# Side-chain swaps in a minibinder against a SnoaL-like protein

The starting design is a 64-residue minibinder that lays its β-sheet against helices and an N-terminal loop of a SnoaL-like domain-containing protein from the Terrabacteria group. All structures and binding changes described here are computed predictions, not laboratory observations.

Target: MPTPEPDPTLAMLRRLENAVNAHDLDAVVDCFASDYLNETPAHPARGFTGSEQVRRNWTEIFGGVPDLRARVLRWAVDGDTIWGEWEMVGTRRDGHPHLMRGVIVFGVDDGRAKWSRFYLEPVDDSPVGVEPTVHAQVGAR

Starting binder: MKIVFEAENGEVVWVEELSSGRAYVDYQDKRGNVYTKLLPDAEAALKFAETLMKALGVEFKRVN

Predicted complex (target, then binder):
């Protein structure tokens, strides 16, 4: 049974990408449900509820990284869930580079993000390679 | 307000008005890629959608 309607899940992702690149705070917030649930599984204390917090967060982000650009590198949709691999790049006002990469998983309802699992992190450009990193992580010598 | 236009070849154009009064035009191509444009109001969005559908060169029909 084909559905003739657009894919509102991918449309939400593209609207958000464009809104971020336009630095359009109202458009960013419009991508989220008013009762949006943001989970940050690698940093549980950073989770929050509500699109009002989205507005506060992105107000600070646009202020702190005035040249911020975002790109969805890849995506996959399964029903109302979309996995997007993101990169966000810019220069902080103190001149340090701002580089974030990771995956954001969105649950979409009525064209808006209802929930997410947010795995976007600052890029660590340390020259330390994989072998010493794994040894350190598991307590090996 | 949400208005959806479809072509037999699988292309979709839709217009969705936000509570702020601004409106999106979204376009889904035959491969499933989606492109989106935010316009100042529903009138501007409908004009943009009409121009887009003419430029795409296939017949679109409103489905809702």
């Amino acid at each position: 049974m084909p559905t003739p309607e657009p894919d509102p899940t991918l449309a939400m992702l593209r609207r958000l990408e464009n809104a971020v690149n336009a630095h359009d705070l109202d458009a960013v917030v419009d991508c989220f449900a008013s009762d949006y649930l943001n989970e940050t599984p690698a940093h549980p204390a950073r989770g929050f509820t509500g699109s009002e917090q989205v507005r506060r967060n992105w107000t600070e982000i646009f202020g702190g990284v005035p040249d911020l650009r975002a790109r969805v590198l890849r995506w996959a949709v399964d029903g109302d869930t979309i996995w997007g691999e993101w990169e966000m790049v810019g220069t902080r006002r103190d001149g340090h580079p701002h580089l974030m990469r990771g995956v954001i998983v969105f649950g979409v309802d009525d064209g808006r993000a209802k929930w997410s699992r947010f795995y976007l992190e600052p890029v660590d450009d340390s020259p330390v390679g994989v072998e010493p990193t794994v040894h350190a992580q598991v307590g090996a010598r | 307000m949400k208005i959806v236009f479809e072509a037999e070849n699988g292309e979709v154009v839709w217009v969705e008005e936000l509570s702020s009064g601004r409106a999106y035009v979204d376009y889904q191509d035959k491969r499933g890629n989606v492109y989106t444009k935010l316009l100042p109001d529903a009138e501007a969005a409908l004009k943009f959608a009409e121009t887009l559908m003419k430029a795409l060169g296939v017949e679109f029909k409103r489905v809702n």

On the binder's second strand, Val12 and Trp14 rest on target Pro6, Glu16 pairs with Arg15, and Leu18 lies against Asp30. On the third, Tyr24 and Asp26 also meet target Arg15, Arg22 pairs with Asp24, and Gln28 reaches Asp7. The fourth sets Val34 and Thr36 along the target helix that includes Leu10 through Asn18.

## 1. W14I

The W14I swap ranks lower than the start. Binder Trp14 covers target Pro6 and Ala11, whereas the isoleucine variant cannot be placed reliably. A broad aromatic face probably suits the proline ring better than a small, branched side chain does.

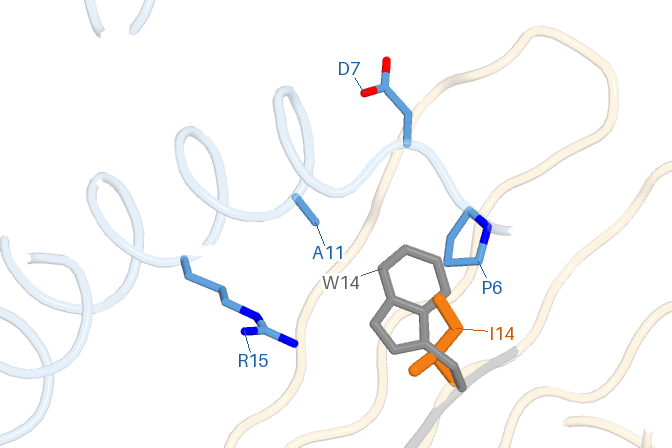
W14I overlaid on the earlier pose, with the old side chain gray, the new one orange, and target Pro6, Asp7, Ala11 and Arg15 blue. The close-ups each come from a single predicted structure, whose polar contacts are dashed; the text counts only contacts that most of the models share.

## 2. E16M

With E16M, the design ranks lower. Binder Glu16 forms a salt bridge with target Arg15, and the variant's pose is uncertain. Methionine has similar reach but no charge, so the missing ion pair is the likely cost.

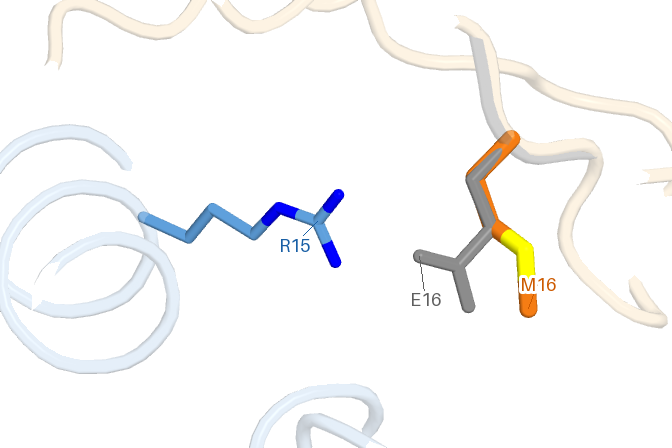
E16M superimposed on the earlier pose, beside target Arg15.

## 3. Q28F

Q28F ranks below the start. Binder Gln28 hydrogen-bonds to the backbone of target Asp7 in the N-terminal loop. Phenylalanine cannot supply that bond, which may explain why no dependable pose emerges.

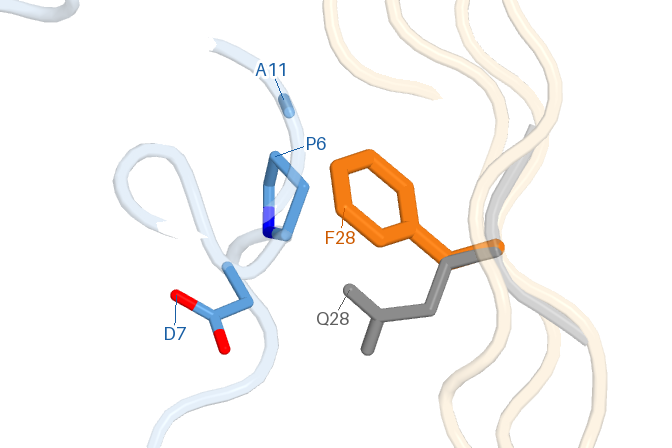
Q28F in the earlier pose, near target Pro6, Asp7 and Ala11.

## 4. E6Y

On the first strand, E6Y lowers the ranking. Binder Glu6 only grazes target Pro4 and Glu5, and the tyrosine variant has no settled placement. The contacts do not explain this result.

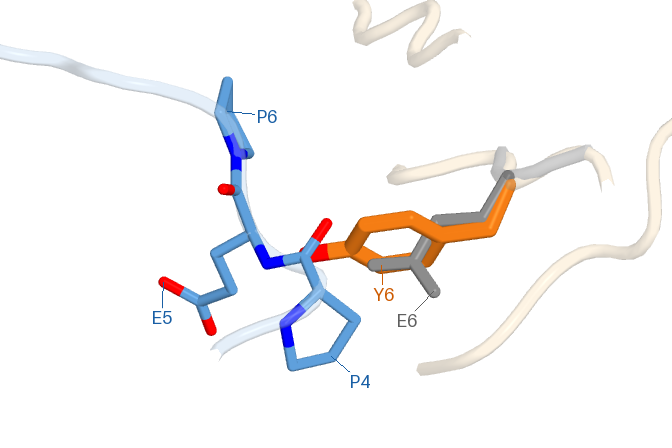
E6Y overlaid on the earlier pose, with target Pro4, Glu5 and Pro6.

## 5. T36V

The T36V variant ranks lower, leaving the start as the running best. Binder Thr36 nestles against target Arg14, Arg15 and Asn18, and its backbone hydrogen-bonds to Asn18. Valine has the same backbone and nearly the same shape yet gives an uncertain pose, suggesting that threonine's hydroxyl matters in these polar surroundings.

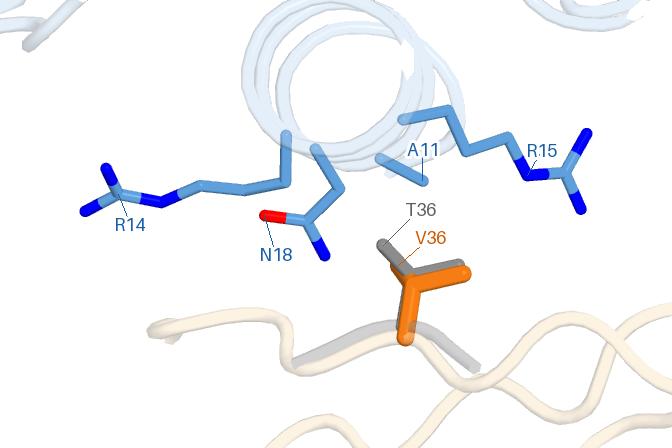
T36V in the earlier pose, facing target Ala11, Arg14, Arg15 and Asn18.

## 6. N33E

N33E ranks far higher and becomes the running best. On the binder's fourth strand, Asn33 hardly reaches target Leu10, but Glu33 forms a salt bridge with Arg14 and a hydrogen bond to Trp75. The longer, negatively charged side chain appears to turn a nearly idle position into an anchor.

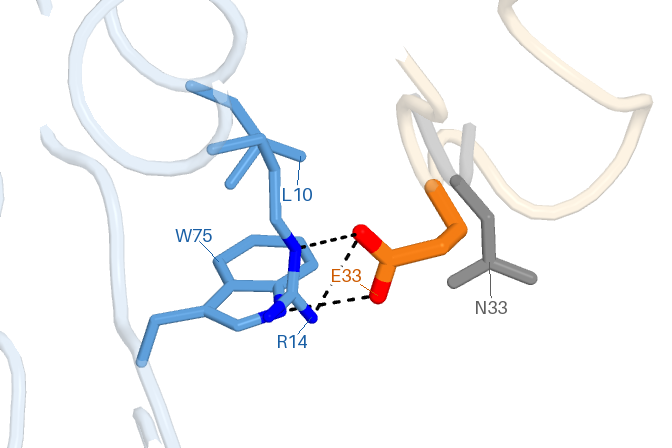
N33E with target Leu10, Arg14 and Trp75.

## 7. Y24E

Adding Y24E to the N33E design ranks it far lower. Binder Tyr24 lies against target Arg15, while the variant has no trustworthy pose. Although glutamate could pair with arginine, it removes the ring's packing surface and may crowd negative charge near binder Glu16 and Asp26.

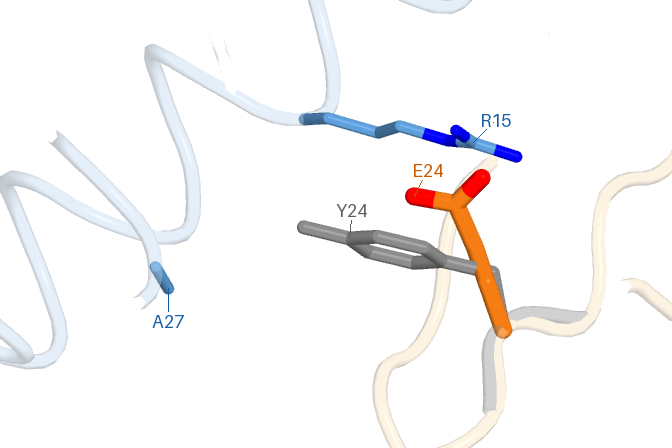
Y24E superimposed on the earlier pose, near target Arg15 and Ala27.

## 8. W14R

W14R falls far below the running best. Binder Trp14 rests on target Pro6, and with arginine the complex cannot be modelled with confidence. A flexible, charged side chain is probably a poor cover for the nonpolar proline.

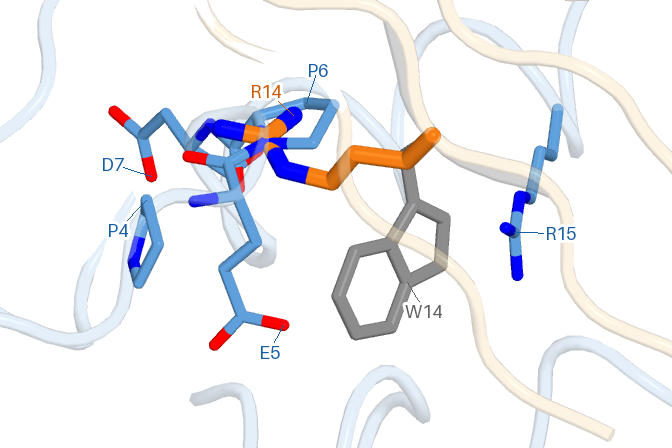
W14R in the earlier pose, with target Pro4 through Asp7 and Arg15.

## 9. R22L

After R22L, the design ranks much lower. Binder Arg22 makes a salt bridge with Asp24 in a target loop, whereas the leucine variant lacks a clear placement. Leucine offers that carboxylate neither charge nor hydrogen bonds, which likely accounts for the drop.

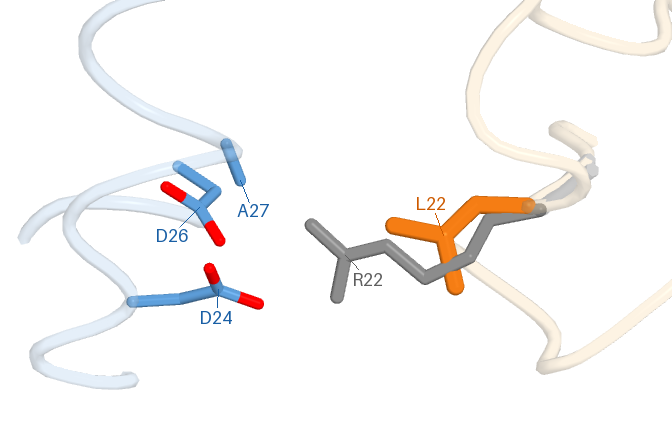
R22L overlaid on the earlier pose, beside target Asp24, Asp26 and Ala27.

## 10. G32R

G32R ranks higher and joins N33E in the running best. Binder Gly32, on the fourth strand, merely brushes target Leu10 and Trp75. Arg32 extends to the N-terminal loop and hydrogen-bonds to the backbone of target Glu5. That added reach plausibly helps, and a positive charge may also suit this acidic stretch.

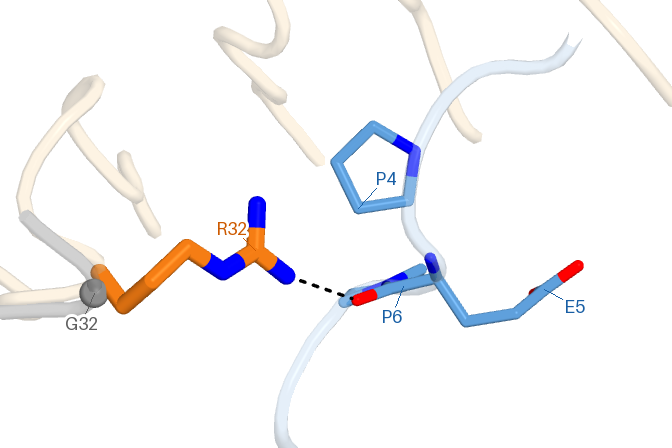
G32R with target Pro4, Glu5 and Pro6.

## 11. E33D

The E33D swap ranks far lower. Binder Glu33 engages both target Arg14 and Trp75, but no reliable pose emerges with aspartate. The charge is unchanged and the chain is one carbon shorter, so reach seems critical here.

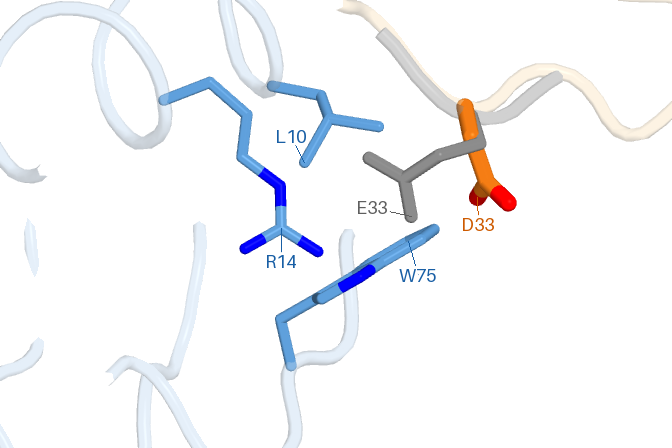
E33D in the earlier pose, near target Leu10, Arg14 and Trp75.

## 12. L38D

L38D puts the design much lower in the ranking. Binder Leu38, on the fourth strand, only skims target Asp24 and Ala27, and the variant's placement is unresolved. With so little packing to lose, repulsion between the new aspartate and target Asp24 is a plausible cause.

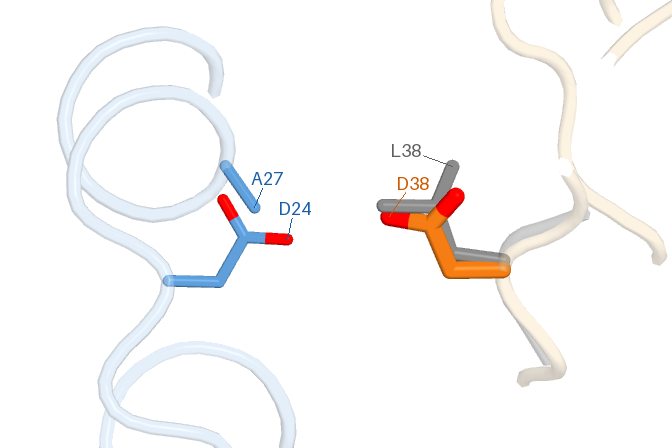
L38D superimposed on the earlier pose, with target Asp24 and Ala27.

## 13. T36E

With T36E, the design ranks far lower. Like threonine, binder Glu36 sits against target Arg14, Arg15 and Asn18, though its hydrogen bond to Asn18 now comes from the side chain instead of the backbone. Such similar contacts leave the size of the drop unexplained. Together with T36V, the result suggests a need for a side chain that is both compact and polar.

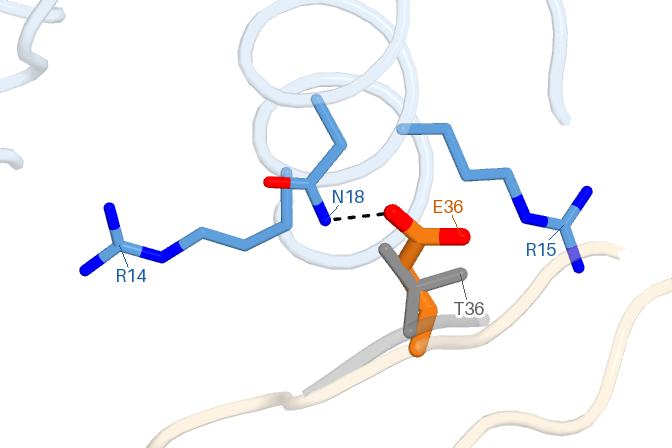
T36E against target Arg14, Arg15 and Asn18.

## 14. E6A

E6A ranks higher and is carried forward with N33E and G32R. Going into this step, binder Glu6 leans on target Thr3, which Ala6 scarcely touches, so no new contact explains the gain. Removing a charge near the acidic N-terminal loop may help. Tyrosine also removed it but ranked lower in the starting design, so small size may matter too.

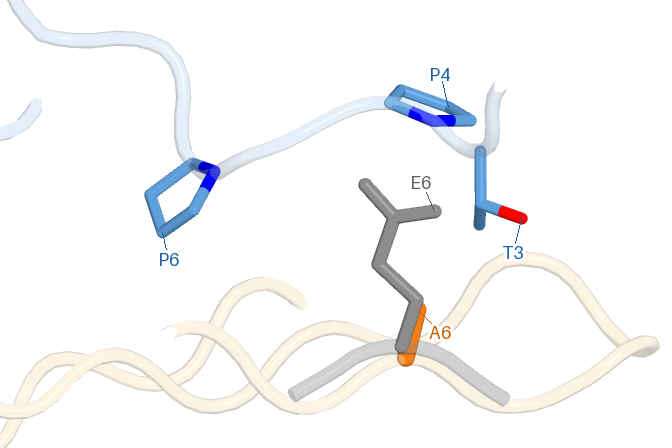
E6A near target Thr3, Pro4 and Pro6.

## 15. V12R

V12R ranks far below the new running best. Binder Val12 fits against target Glu5 and Pro6, while the arginine variant finds no convincing pose. Despite the acidic residues nearby, this spot probably needs a compact, nonpolar side chain.

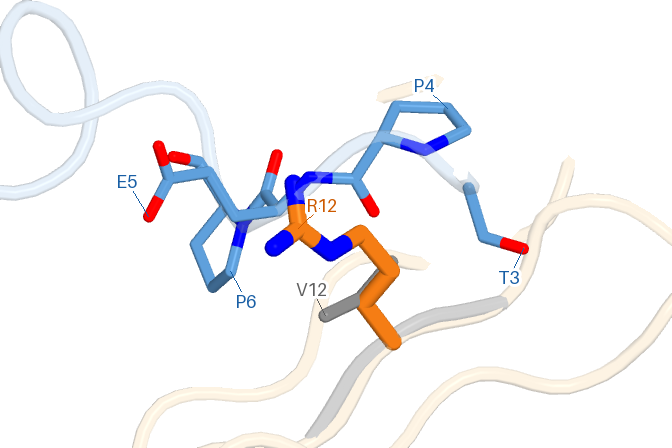
V12R overlaid on the earlier pose, with target Thr3 through Pro6.

## 16. E16Y

The E16Y variant ranks much lower. Binder Tyr16 trades the salt bridge with target Arg15 for packing against it and a hydrogen bond to the backbone of target Asp110. Binder Arg32 also regains its bond to the target Glu5 backbone, which is absent from the running best. These additions apparently cannot replace the ion pair, in line with E16M.

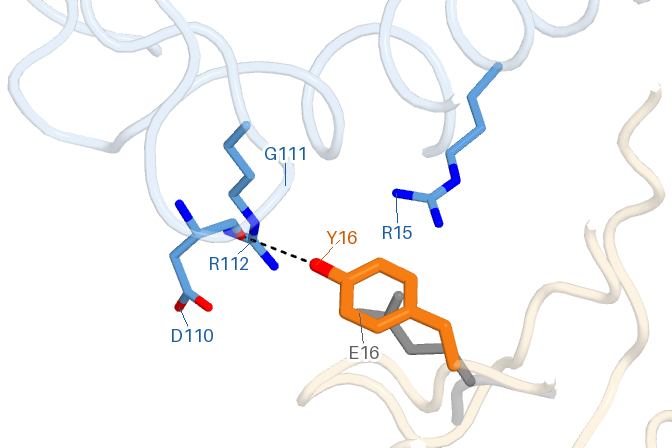
E16Y with target Arg15, Asp110, Gly111 and Arg112.

## 17. W14K

W14K sends the ranking far lower. Binder Trp14 still covers target Pro6, and the lysine variant cannot be positioned with confidence. Isoleucine, arginine and lysine all rank below tryptophan, which points to its large ring as the useful feature.

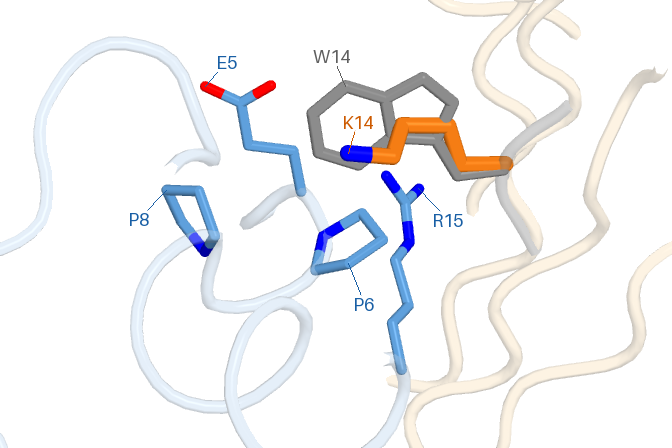
W14K in the earlier pose, near target Glu5, Pro6, Pro8 and Arg15.

## 18. E33Q

E33Q ranks lower and is not kept. Binder Glu33 pairs with target Arg14 and both hydrogen-bonds to and rests against Trp75, whereas Gln33 makes only glancing contact with either. A new hydrogen bond from binder Gln28 to the target Glu5 backbone does not make up the difference. Since glutamine matches glutamate in length, charge appears to matter as well as reach.

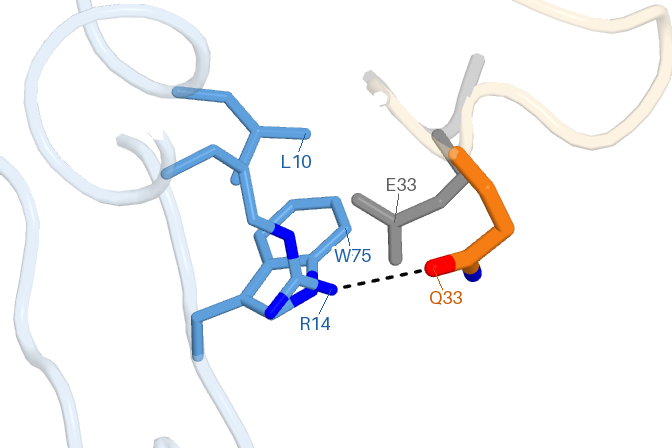
E33Q beside target Leu10, Arg14 and Trp75.

## What this target wants from a binder

The best design overall carries E6A, G32R and N33E. It ranks far higher than the start, and its interface is predicted with confidence.

Final binder: MKIVFAAENGEVVWVEELSSGRAYVDYQDKRREVYTKLLPDAEAALKFAETLMKALGVEFKRVN

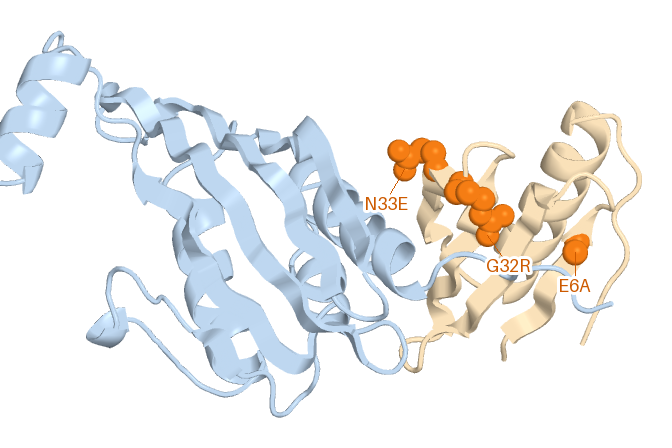
The whole final complex, with the target pale blue, the binder pale orange, and the side chains changed by E6A, G32R and N33E as orange spheres.

Along the target helix, the predictions favor well-placed acids facing the arginines. Binder position 33 needs glutamate's length and charge to engage target Arg14 and nearby Trp75. Binder Glu16 and Asp26 pair with target Arg15 while Tyr24 supplies an aromatic surface, and Val34 and the small, polar Thr36 lie close against the helix. Elsewhere the charges reverse, with binder Arg22 meeting target Asp24 and binder Lys2 meeting target Asp110. The roles of binder Lys2, Asp26 and Val34 rest on modelled contacts alone, since none is swapped.

At the target's N-terminal loop, the predictions favor binder Val12 and Trp14 over Pro6, with Gln28 bonding to the target Asp7 backbone. They also prefer alanine at binder position 6 and arginine at 32, although the arginine's hydrogen bond does not persist in the final model.

The changes to avoid, by these predictions, are neutralizing the salt bridges at binder positions 16, 22 and 33, shortening Glu33, or giving up the rings at 14 and 24. The same goes for positive charge at 12 or 14, acids at 24, 36 or 38, valine at 36, and bulky aromatics at 6 or 28.